Mutating an antibody Fv against a DUF4377 domain-containing protein

Target, a DUF4377 domain-containing protein from Bacteroidota: MKSINKRFYFAFVCALLFVVTSCESEDTDILFSDLEVFVSGTLSGNPRSDLKVAIYETEEDAINEVNALTFPQFTDSAGYAFFQDLEPGFRYWVRVDTTLIHNINETEQLDEGFNEISMTIL

Starting Fv, numbered sequentially along each chain: VH: QVHLEESGGGLVKPGGSLRLSCVASGFKFLIYQMSWIRQAPGKGLEWLSYIFGYGRYTSNADSMKGRFTISRDNARSSLYLQVHSLRVEDTAVYYCARYPRRFRRHPLSLDHWGQGTLVTVSS VL: QSALTQPPSASGTPGQRVTISCSGSSSNIGFFNVHWYQQLPGTAPKLLIYSNDKRHSGVPDRFSGSRSGTSASLAISGLRSEDEADYYCAAPSNSRPRYVFGTGTKVTVL

Computed backbone of the complex, before any changes:
């Protein structure tokens, strides 16, 4: 369930290395983070689908909903949104919106490879 | 030195098809998001589509719905735009352009462009 | 809407200051960073200003950008003949299309 980006990341790297006839690749010289965001209902505890999720450099930008860092992602039927190609070593402010309300949390400092955060929304 | 070179344009009749290509060099093409943009004669710039470096996600402008397909071949460092059912209003110079990898500094800017390939749709 | 609104032209004499407005909505300029592109006659566009107000490498400091609300502005101080070009603002968008350019402004140096 939560390994889709991790499995894709490994499969993609290995497929590229296989084509070049070795597991050595310049892909491993360029480092990035993937972030999985899970959104559930505060009261129900059930996954929330089709919600807009956006990431920001600062809390102020997230609160004011300006200067979004990447294209927004929308939660899937299981409540997950995925951000690829993030710069590692930073914390990101994550905002989720419904029509009327929002919630904002800060991630941990992202590691290279797979990262996750869980959020709730009313 | 980053370089993008489009090709595959030309004269085509309405209803025809073309495959536009953009060959990249001087950077690790695989990890960069890319877009196609077009410019009709005497007109402004129109964004058409983008594709992630690993090819998982694409987005197209509504004007392209059902007729244009973006794809990439990372082994050949090449971006493609397959165009079908061409119309006279599709006459334009078609550019490929890339987004930078350091998006905290350059969020979704198009930092390098090719010189374009002309598509002329005429009877 | 598929385009940000710019004046079709702007002009000045050498040394003057020219400004170019760019008007959008909460789904584009009000949500994302704004970028500016310069297109010299007969050439492809080049990145000029990124992230509202930052100059791309090699761009002289007489070019500056700003964003306020759902609008952005490009200013050219000390206008020079080589600045004669078309200028486009751009921003990503929450609506379709996901990236929008301005209608373009032709700057003429008199």
């Amino acid at each position: 369930m939560k390994s889709i980006n991790k499995r894709f990341y490994f499969a993609f790297v290995c497929a590229l290395l296989f084509v070049v006839t070795s597991c050595e690749s310049e892909d491993t010289d360029i480092l990035f983070s993937d972030l999985e965001v899970f959104v559930s209902g505060t009261l129900s505890g059930n996954p929330r689908s089709d919600l807009k999720v956006a990431i920001y450099e600062t809390e102020e930008d997230a609160i004011n909903e300006v200067n979004a860092l990447t294209f927004p992602q929308f939660t899937d039927s299981a409540g997950y949104a995925f951000f690829q190609d993030l710069e590692p070593g930073f914390r990101y402010w994550v905002r989720v919106d419904t029509t009327l309300i929002h919630n904002i949390n800060e991630t941990e400092q992202l590691d290279e490879g797979f990262n996750e955060i869980s959020m709730t929304i009313l | 030195q980053v370089h993008l070179e489009e090709s595959g344009g030309g004269l085509v009749k309405p209803g025809g098809s073309l495959r536009l290509s953009c060959v990249a060099s001087g950077f690790k093409f695989l990890i960069y998001q890319m877009s196609w943009i077009r410019q009709a004669p005497g007109k402004g710039l129109e964004w058409l589509s983008y594709i992630f470096g690993y090819g998982r996600y694409t987005s197209n402008a509504d004007s392209m719905k059902g007729r244009f397909t973006i794809s990439r071949d990372n082994a050949r460092s090449s971006l493609y735009l397959q165009v079908h059912s061409l119309r006279v209003e599709d006459t334009a110079v078609y550019y490929c352009a890339r987004y930078p990898r350091r998006f905290r500094r350059h969020p979704l800017s198009l930092d390098h462009w090719g010189q374009g390939t002309l598509v002329t749709v005429s009877s | 809407q598929s385009a940000l609104t710019q004046p079709p032209s702007a002009s000045g004499t050498p040394g003057q200051r020219v400004t170019i407005s760019c008007s959008g909505s909460s789904s584009n300029i009000g949500f994302f960073n704004v970028h500016w592109y310069q297109q010299l006659p007969g050439t492809a566009p080049k990145l000029l200003i990124y992230s509202n107000d930052k100059r791309h490498s090699g761009v002289p400091d007489r070019f500056s950008g700003s964003r306020s609300g759902t609008s952005a502005s490009l200013a050219i101080s000390g206008l020079r003949s080589e600045d004669e070009a078309d200028y486009y603002c751009a921003a990503p968008s929450n609506s379709r299309p996901r990236y929008v350019f301005g209608t373009g402004t032709k700057v003429t140096v008199l």

Every structure and binding outcome here is a prediction, untested by experiment.

Step 1. Four mutations are made to the starting template: heavy L30W, P107K and L108T, and light N33D. Heavy L30 has no stable contact, heavy P107 rests on target L69, heavy L108 on target T70 and F71, and light N33 on target N67. The predicted outcome for binding is a steep decline, and the template stays. No reliable pose emerges. Polar side chains may suit the greasy patch around target L69 and F71 poorly, but no mutation is tested alone.

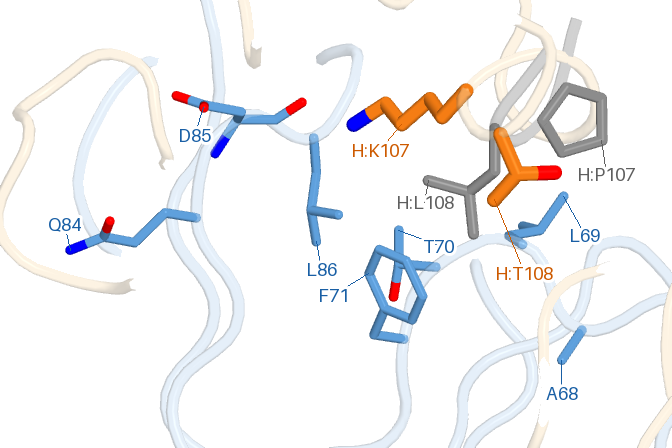
Heavy P107K and L108T laid onto the earlier pose near target L69, T70 and F71, with old side chains gray, new ones orange and target residues blue. Only one of the repeated predictions is pictured each time, with dashes for its possible hydrogen bonds; the description keeps to bonds found in a majority of the models.

Step 2. Light N33Y replaces an asparagine lying against target N67. Against the template, the variant wins on predicted affinity by a wide margin and replaces it. The tyrosine keeps that contact and hydrogen-bonds to target E57, though some heavy-chain contacts loosen. Its ring probably offers more packing surface while carrying a polar group farther than asparagine can.

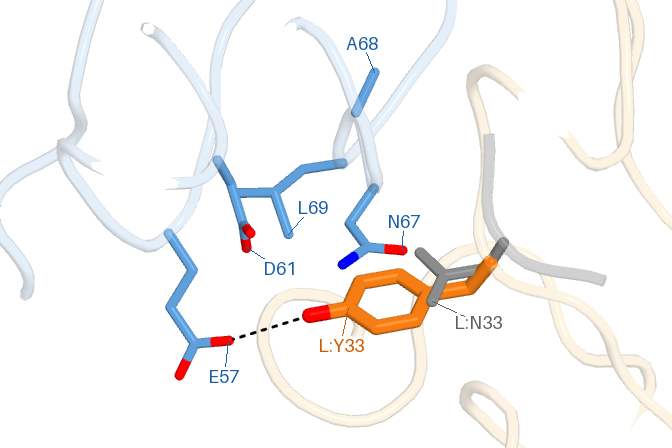
Light N33Y with target E57 and N67.

Step 3. Heavy R102P accompanies light F31S. Heavy R102 leans on target E87; light F31 covers target E65, A68 and P72 and pairs its backbone with target N67 and A68. When both mutations enter the template, predicted binding improves, and they are kept. The pose shifts. The serine retains the backbone pairing and hydrogen-bonds to the backbone of target E65, while the proline only grazes target E87. Heavy Y50 gains a hydrogen bond to target Q73, and heavy Y99 meets target F71. The gain may come from this overall reseating.

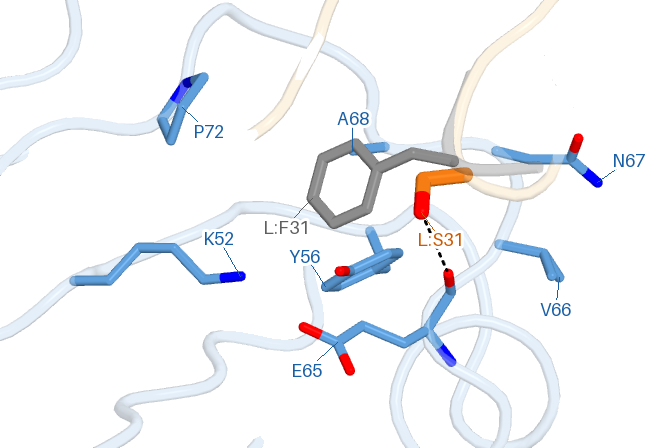
Light F31S with target E65, N67, A68 and P72.

Step 4. The binder receives heavy F103L and light S93D. Heavy F103 sits against target T70 and D85, and light S93 brushes target P72. The computed outcome is a decline in binding, so neither is kept. The leucine makes only glancing contacts, and the aspartate finds no lasting partner. Lost aromatic packing is a plausible cause.

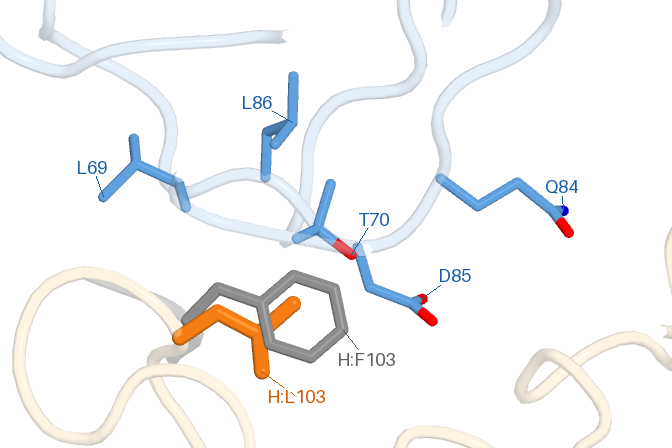
Heavy F103L with target L69, T70 and D85.

Step 5. The mutations are heavy Y32F and R101W with light S31P and N94Y. Heavy Y32 has no regular partner, while heavy R101 lies on target F32 and salt-bridges target D85. Light S31 bonds to the backbone of target E65, N67 and A68, and light N94 skims target K52 and P72. The variant loses to the template on predicted affinity and is dropped. The tryptophan contacts target F32, E87 and P88, and the new tyrosine presses on target K52 and P72. This packing apparently cannot repay the loss of the salt bridge and the hydrogen bonds to target E65 and Q73.

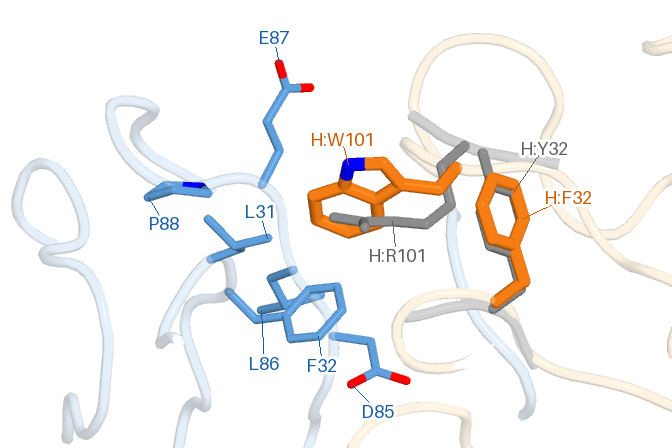
Heavy R101W and Y32F near target F32, D85 and E87, with the old binder laid onto the new pose.

Step 6. Heavy F52L alters a ring touching target Q73, F82 and Q84, and light S93N a serine grazing target P72. With these in the template, modelled binding declines, and both are discarded. The leucine holds only target Q84, while the asparagine behaves like the serine. Reduced packing with nothing in exchange is the likely cost.

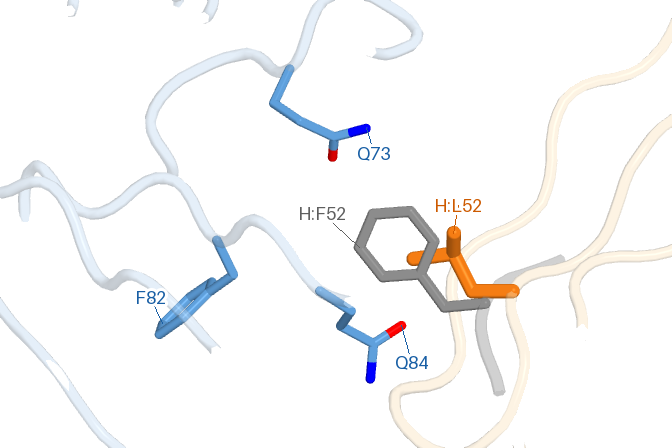
Heavy F52L with target Q73, F82 and Q84.

Step 7. The heavy chain takes Q33E, F52Q, P102F and L108P. Heavy Q33 brushes target F71, Q84 and D85, and heavy P102 brushes target E87. Heavy F52 covers target Q73, F82 and Q84, and heavy L108 covers target T70 and F71. The predicted outcome is essentially no change in binding, so the template stands. The phenylalanine nestles among target L69, L86, Y92 and their neighbours, the glutamine hydrogen-bonds to target Q73 and the F82 backbone, and the proline preserves the leucine's contacts. Losses elsewhere, including heavy R104's salt bridge to target E57, may cancel the gains.

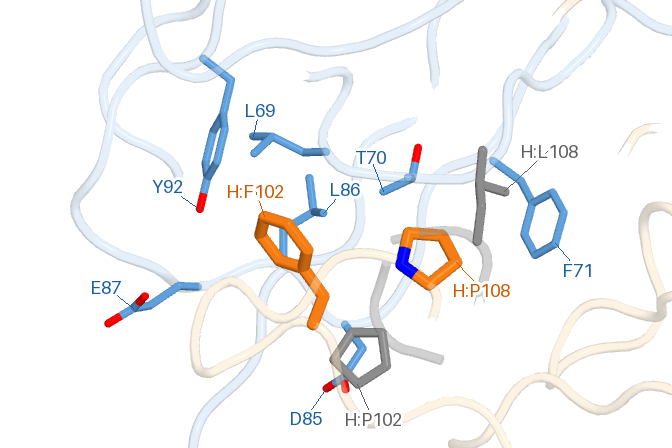
Heavy P102F and L108P with target L69, F71, L86 and Y92.

Step 8. Light Y33S and S93V change the ring on target N67 and the serine at the edge of target P72. Against the template, the variant loses heavily on computed affinity and is set aside. The pose moves, light S33 hardly reaches target N67, and heavy R104 loses its salt bridge to target E87. The valine remains peripheral. Given step 2, removing the tyrosine is the likelier cause.

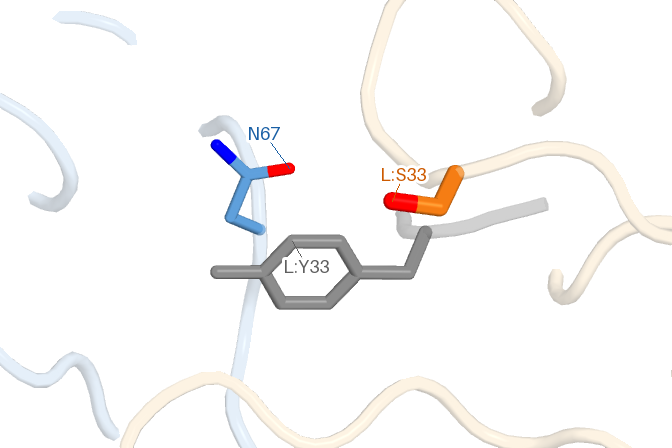
Light Y33S with target N67.

Step 9. Heavy K28Y is paired with light S31L. The lysine skims target D29, and the serine bonds to the backbone of target E65, N67 and A68. When the pair is introduced, predicted binding falls sharply, and the template is retained. Without a trustworthy pose, contacts cannot explain this. Leucine lacks the serine hydroxyl, but bulk alone is an unconvincing cause, since phenylalanine fits here in the starting design.

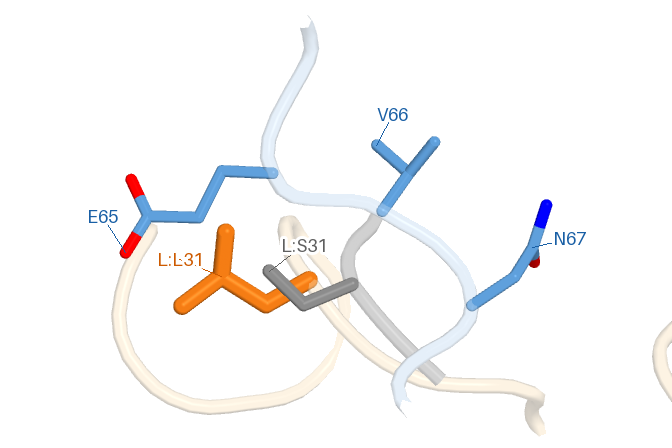
Light S31L with target E65, V66 and N67.

Step 10. Three mutations are made: heavy P102S and F103D, and light S93A. Heavy F103 rests on target T70 and D85, while heavy P102 just reaches target E87 and light S93 target P72. The expected outcome is weaker binding, and none carries forward. The new serine hydrogen-bonds to target D85, but the aspartate gives up the ring's packing, and heavy R104 lets go of target E87. A negative charge probably sits badly beside these acidic residues.

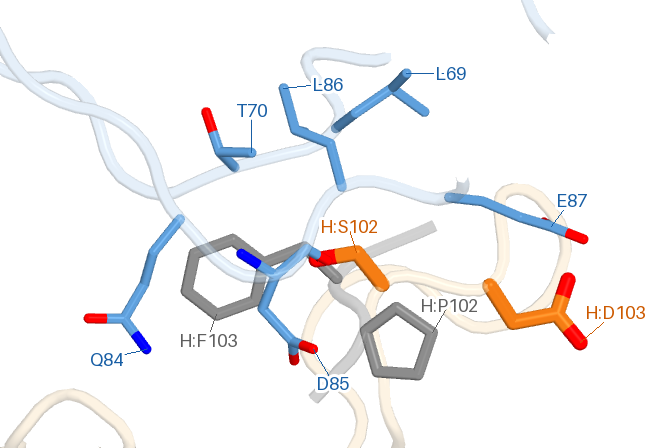
Heavy P102S and F103D with target T70, D85, L86 and E87.

Step 11. Heavy K28H and Y50L join light N94Q and R98W. Heavy K28 grazes target D29, and heavy Y50 contacts target F71 and bonds to target Q73. Light N94 brushes target K52 and P72, and light R98 lies along target F71 and F74. The variant trails the template badly on predicted affinity and is rejected. The glutamine bonds to target K52, and the leucine and tryptophan still meet target F71. However, the target Q73 bond, heavy Y99's packing and heavy R104's bridge to target E87 vanish, and these losses may add up.

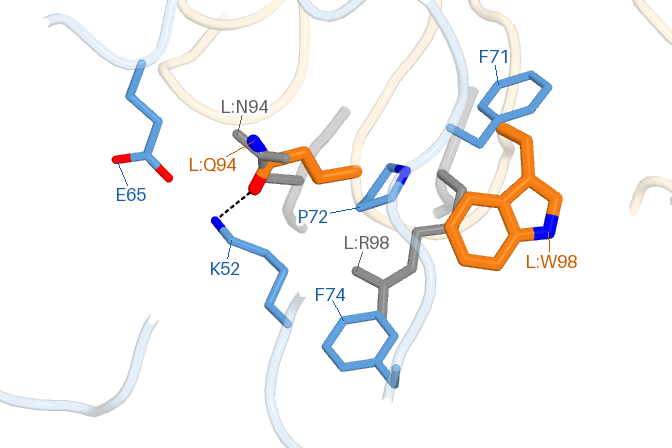
Light R98W and N94Q with target K52, F71, P72 and F74.

Step 12. Light R96G removes a side chain with no persistent target contact. When it enters the template, computed binding declines, so the arginine stays. The glycine has no partner either, yet light R98 leaves target F74 and heavy R104 loses its bridge to target E87. The effect seems indirect, perhaps through a floppier loop or less positive charge facing an acidic target.

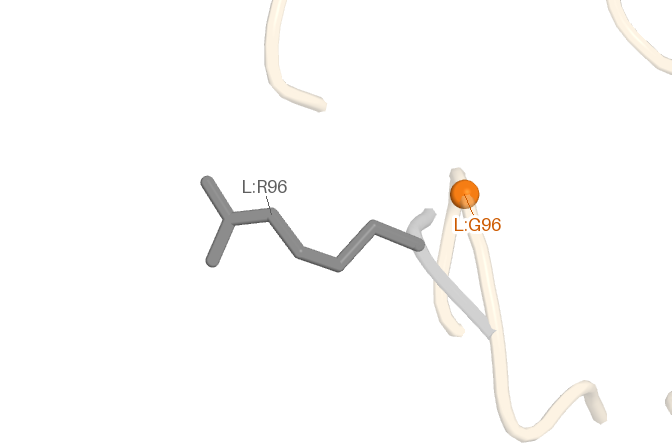
Light R96G, with no target residue near enough to draw.

Step 13. The binder takes heavy Y57S, heavy F103R and light Y33A. These rings rest, respectively, on target F82, on target T70 and D85, and on target N67. The predicted outcome is a large drop in binding, leaving the template unchanged. In a shifted pose, all three replacements make only faint contact. Lost aromatic packing would agree with steps 4 and 8, though each mutation's share is unknown.

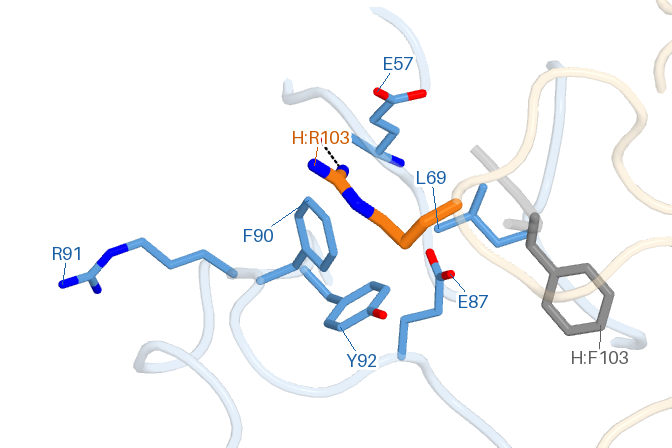
Heavy F103R near target L69 and E87, with the old binder laid onto the new pose.

Step 14. Heavy F27S and K28T come with light P92A. Heavy F27 has no stable contact, heavy K28 skims target D29, and light P92 sits on target F71. The variant wins on modelled affinity and becomes the template. The alanine still meets target F71, neither new heavy residue steadily engages the target, and light F32 settles onto target P72. These small differences do not clearly explain the gain.

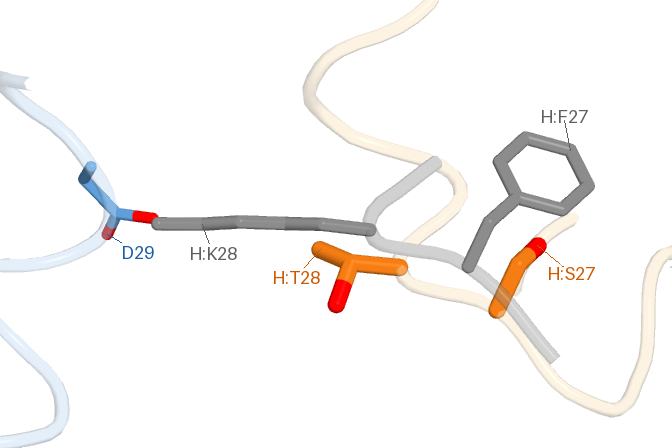
Heavy K28T and F27S with target D29.

Step 15. Light Y99L replaces a ring lying against target F71. When it is introduced, predicted binding holds about steady, and the template keeps its tyrosine. Leucine makes the same contact, suggesting that a nonpolar surface suffices here.

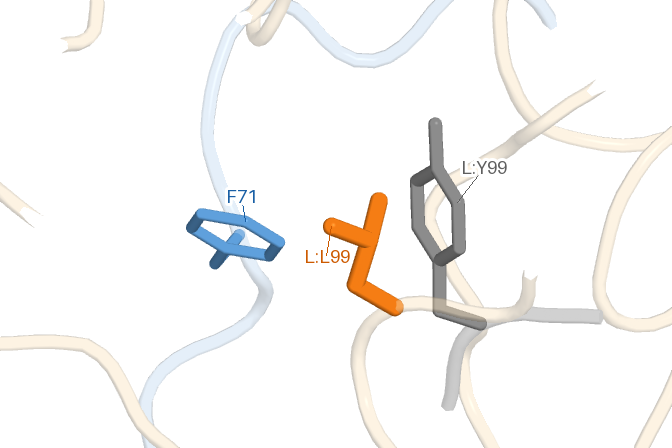
Light Y99L with target F71.

Step 16. The mutations are heavy I31H and F52Q with light F32Y and R98Q. Heavy I31 grazes target D29 and D85, and heavy F52 covers target Q73, F82 and Q84. Light F32 contacts target A68 and P72, and light R98 target F71 and F74. The computed outcome is an improvement in binding, and all four join the template. The histidine lies on target F32 and hydrogen-bonds to target D85, the tyrosine bonds to the backbone of target T70, and both glutamines touch only lightly. As the pose shifts, heavy T28 bonds to target D27 and the heavy L30 backbone to target Q84. The added hydrogen bonds plausibly outweigh the lost packing.

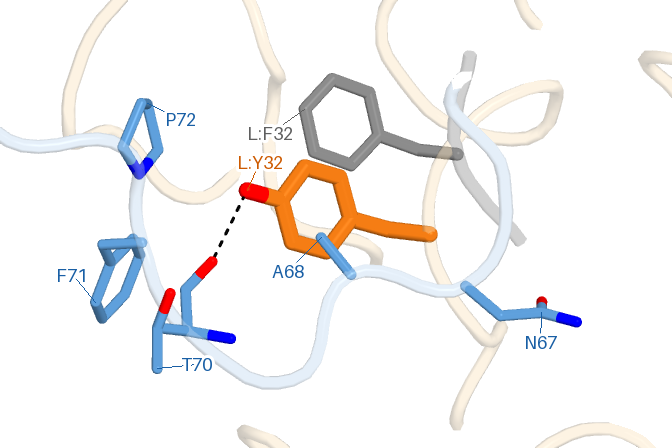
Light F32Y with target A68, T70 and P72.

Step 17. Heavy Y50F and Y54S change two tyrosines. The first rests on target F71 and bonds to target Q73; the second lies across target D34, F82 and Q84, bonding to D34 and, through its backbone, Q84. Against the template, the variant loses on predicted affinity and is not adopted. The phenylalanine keeps only target F71, the serine bonds only to target Q84, and heavy H31 releases target D85. The missing hydrogen bonds and ring packing probably both contribute.

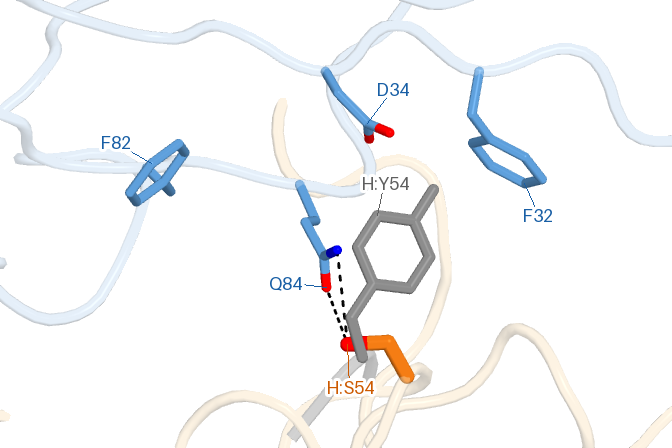
Heavy Y54S with target D34, F82 and Q84.

The best design is the step 16 template, predicted to bind far better than the start. It carries heavy F27S, K28T, I31H, F52Q and R102P, and light F31S, F32Y, N33Y, P92A and R98Q.

Final sequence: VH: QVHLEESGGGLVKPGGSLRLSCVASGSTFLHYQMSWIRQAPGKGLEWLSYIQGYGRYTSNADSMKGRFTISRDNARSSLYLQVHSLRVEDTAVYYCARYPRPFRRHPLSLDHWGQGTLVTVSS VL: QSALTQPPSASGTPGQRVTISCSGSSSNIGSYYVHWYQQLPGTAPKLLIYSNDKRHSGVPDRFSGSRSGTSASLAISGLRSEDEADYYCAAASNSRPQYVFGTGTKVTVL

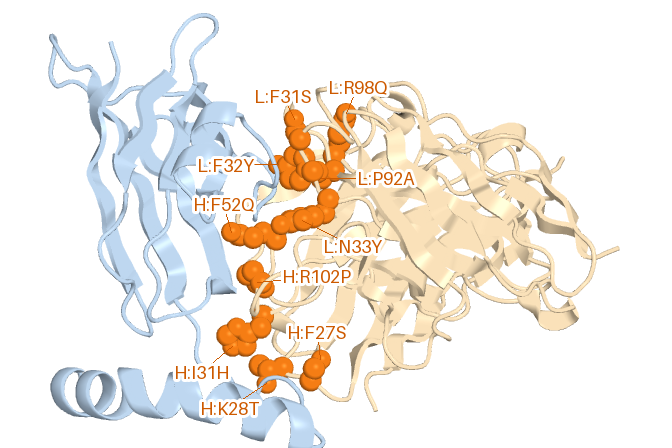
The whole final complex, with the target pale blue, the binder pale orange and side chains that differ from the start as orange spheres.

The predictions favor a binder that surrounds target F71 with nonpolar surface, here from heavy Y50, Y99 and L108 and light A92, P97 and Y99, the last replaceable by leucine. Along target E65 to T70, they favor hydroxyl-bearing side chains: light S31, Y32 and especially Y33, the only mutation that improves predicted binding when tested alone.

On the heavy chain, they favor tyrosines at 50, 54 and 57, which combine packing with hydrogen bonds around target D34, Q73 and F82, and an aromatic ring at 103. The target's acids are met by hydrogen-bond donors or positive charges: heavy H31 and R101 at target D85, heavy T28 at target D27, heavy R56 at target D76 and heavy R98 at target E26.

The predictions disfavor shrinking light Y33, replacing heavy F103 with a nonaromatic residue, removing the heavy Y50 hydroxyl, putting glycine at light 96 and, more tentatively, making heavy 107 and 108 polar. Most of these preferences come from grouped mutations, so they are less certain for any single position.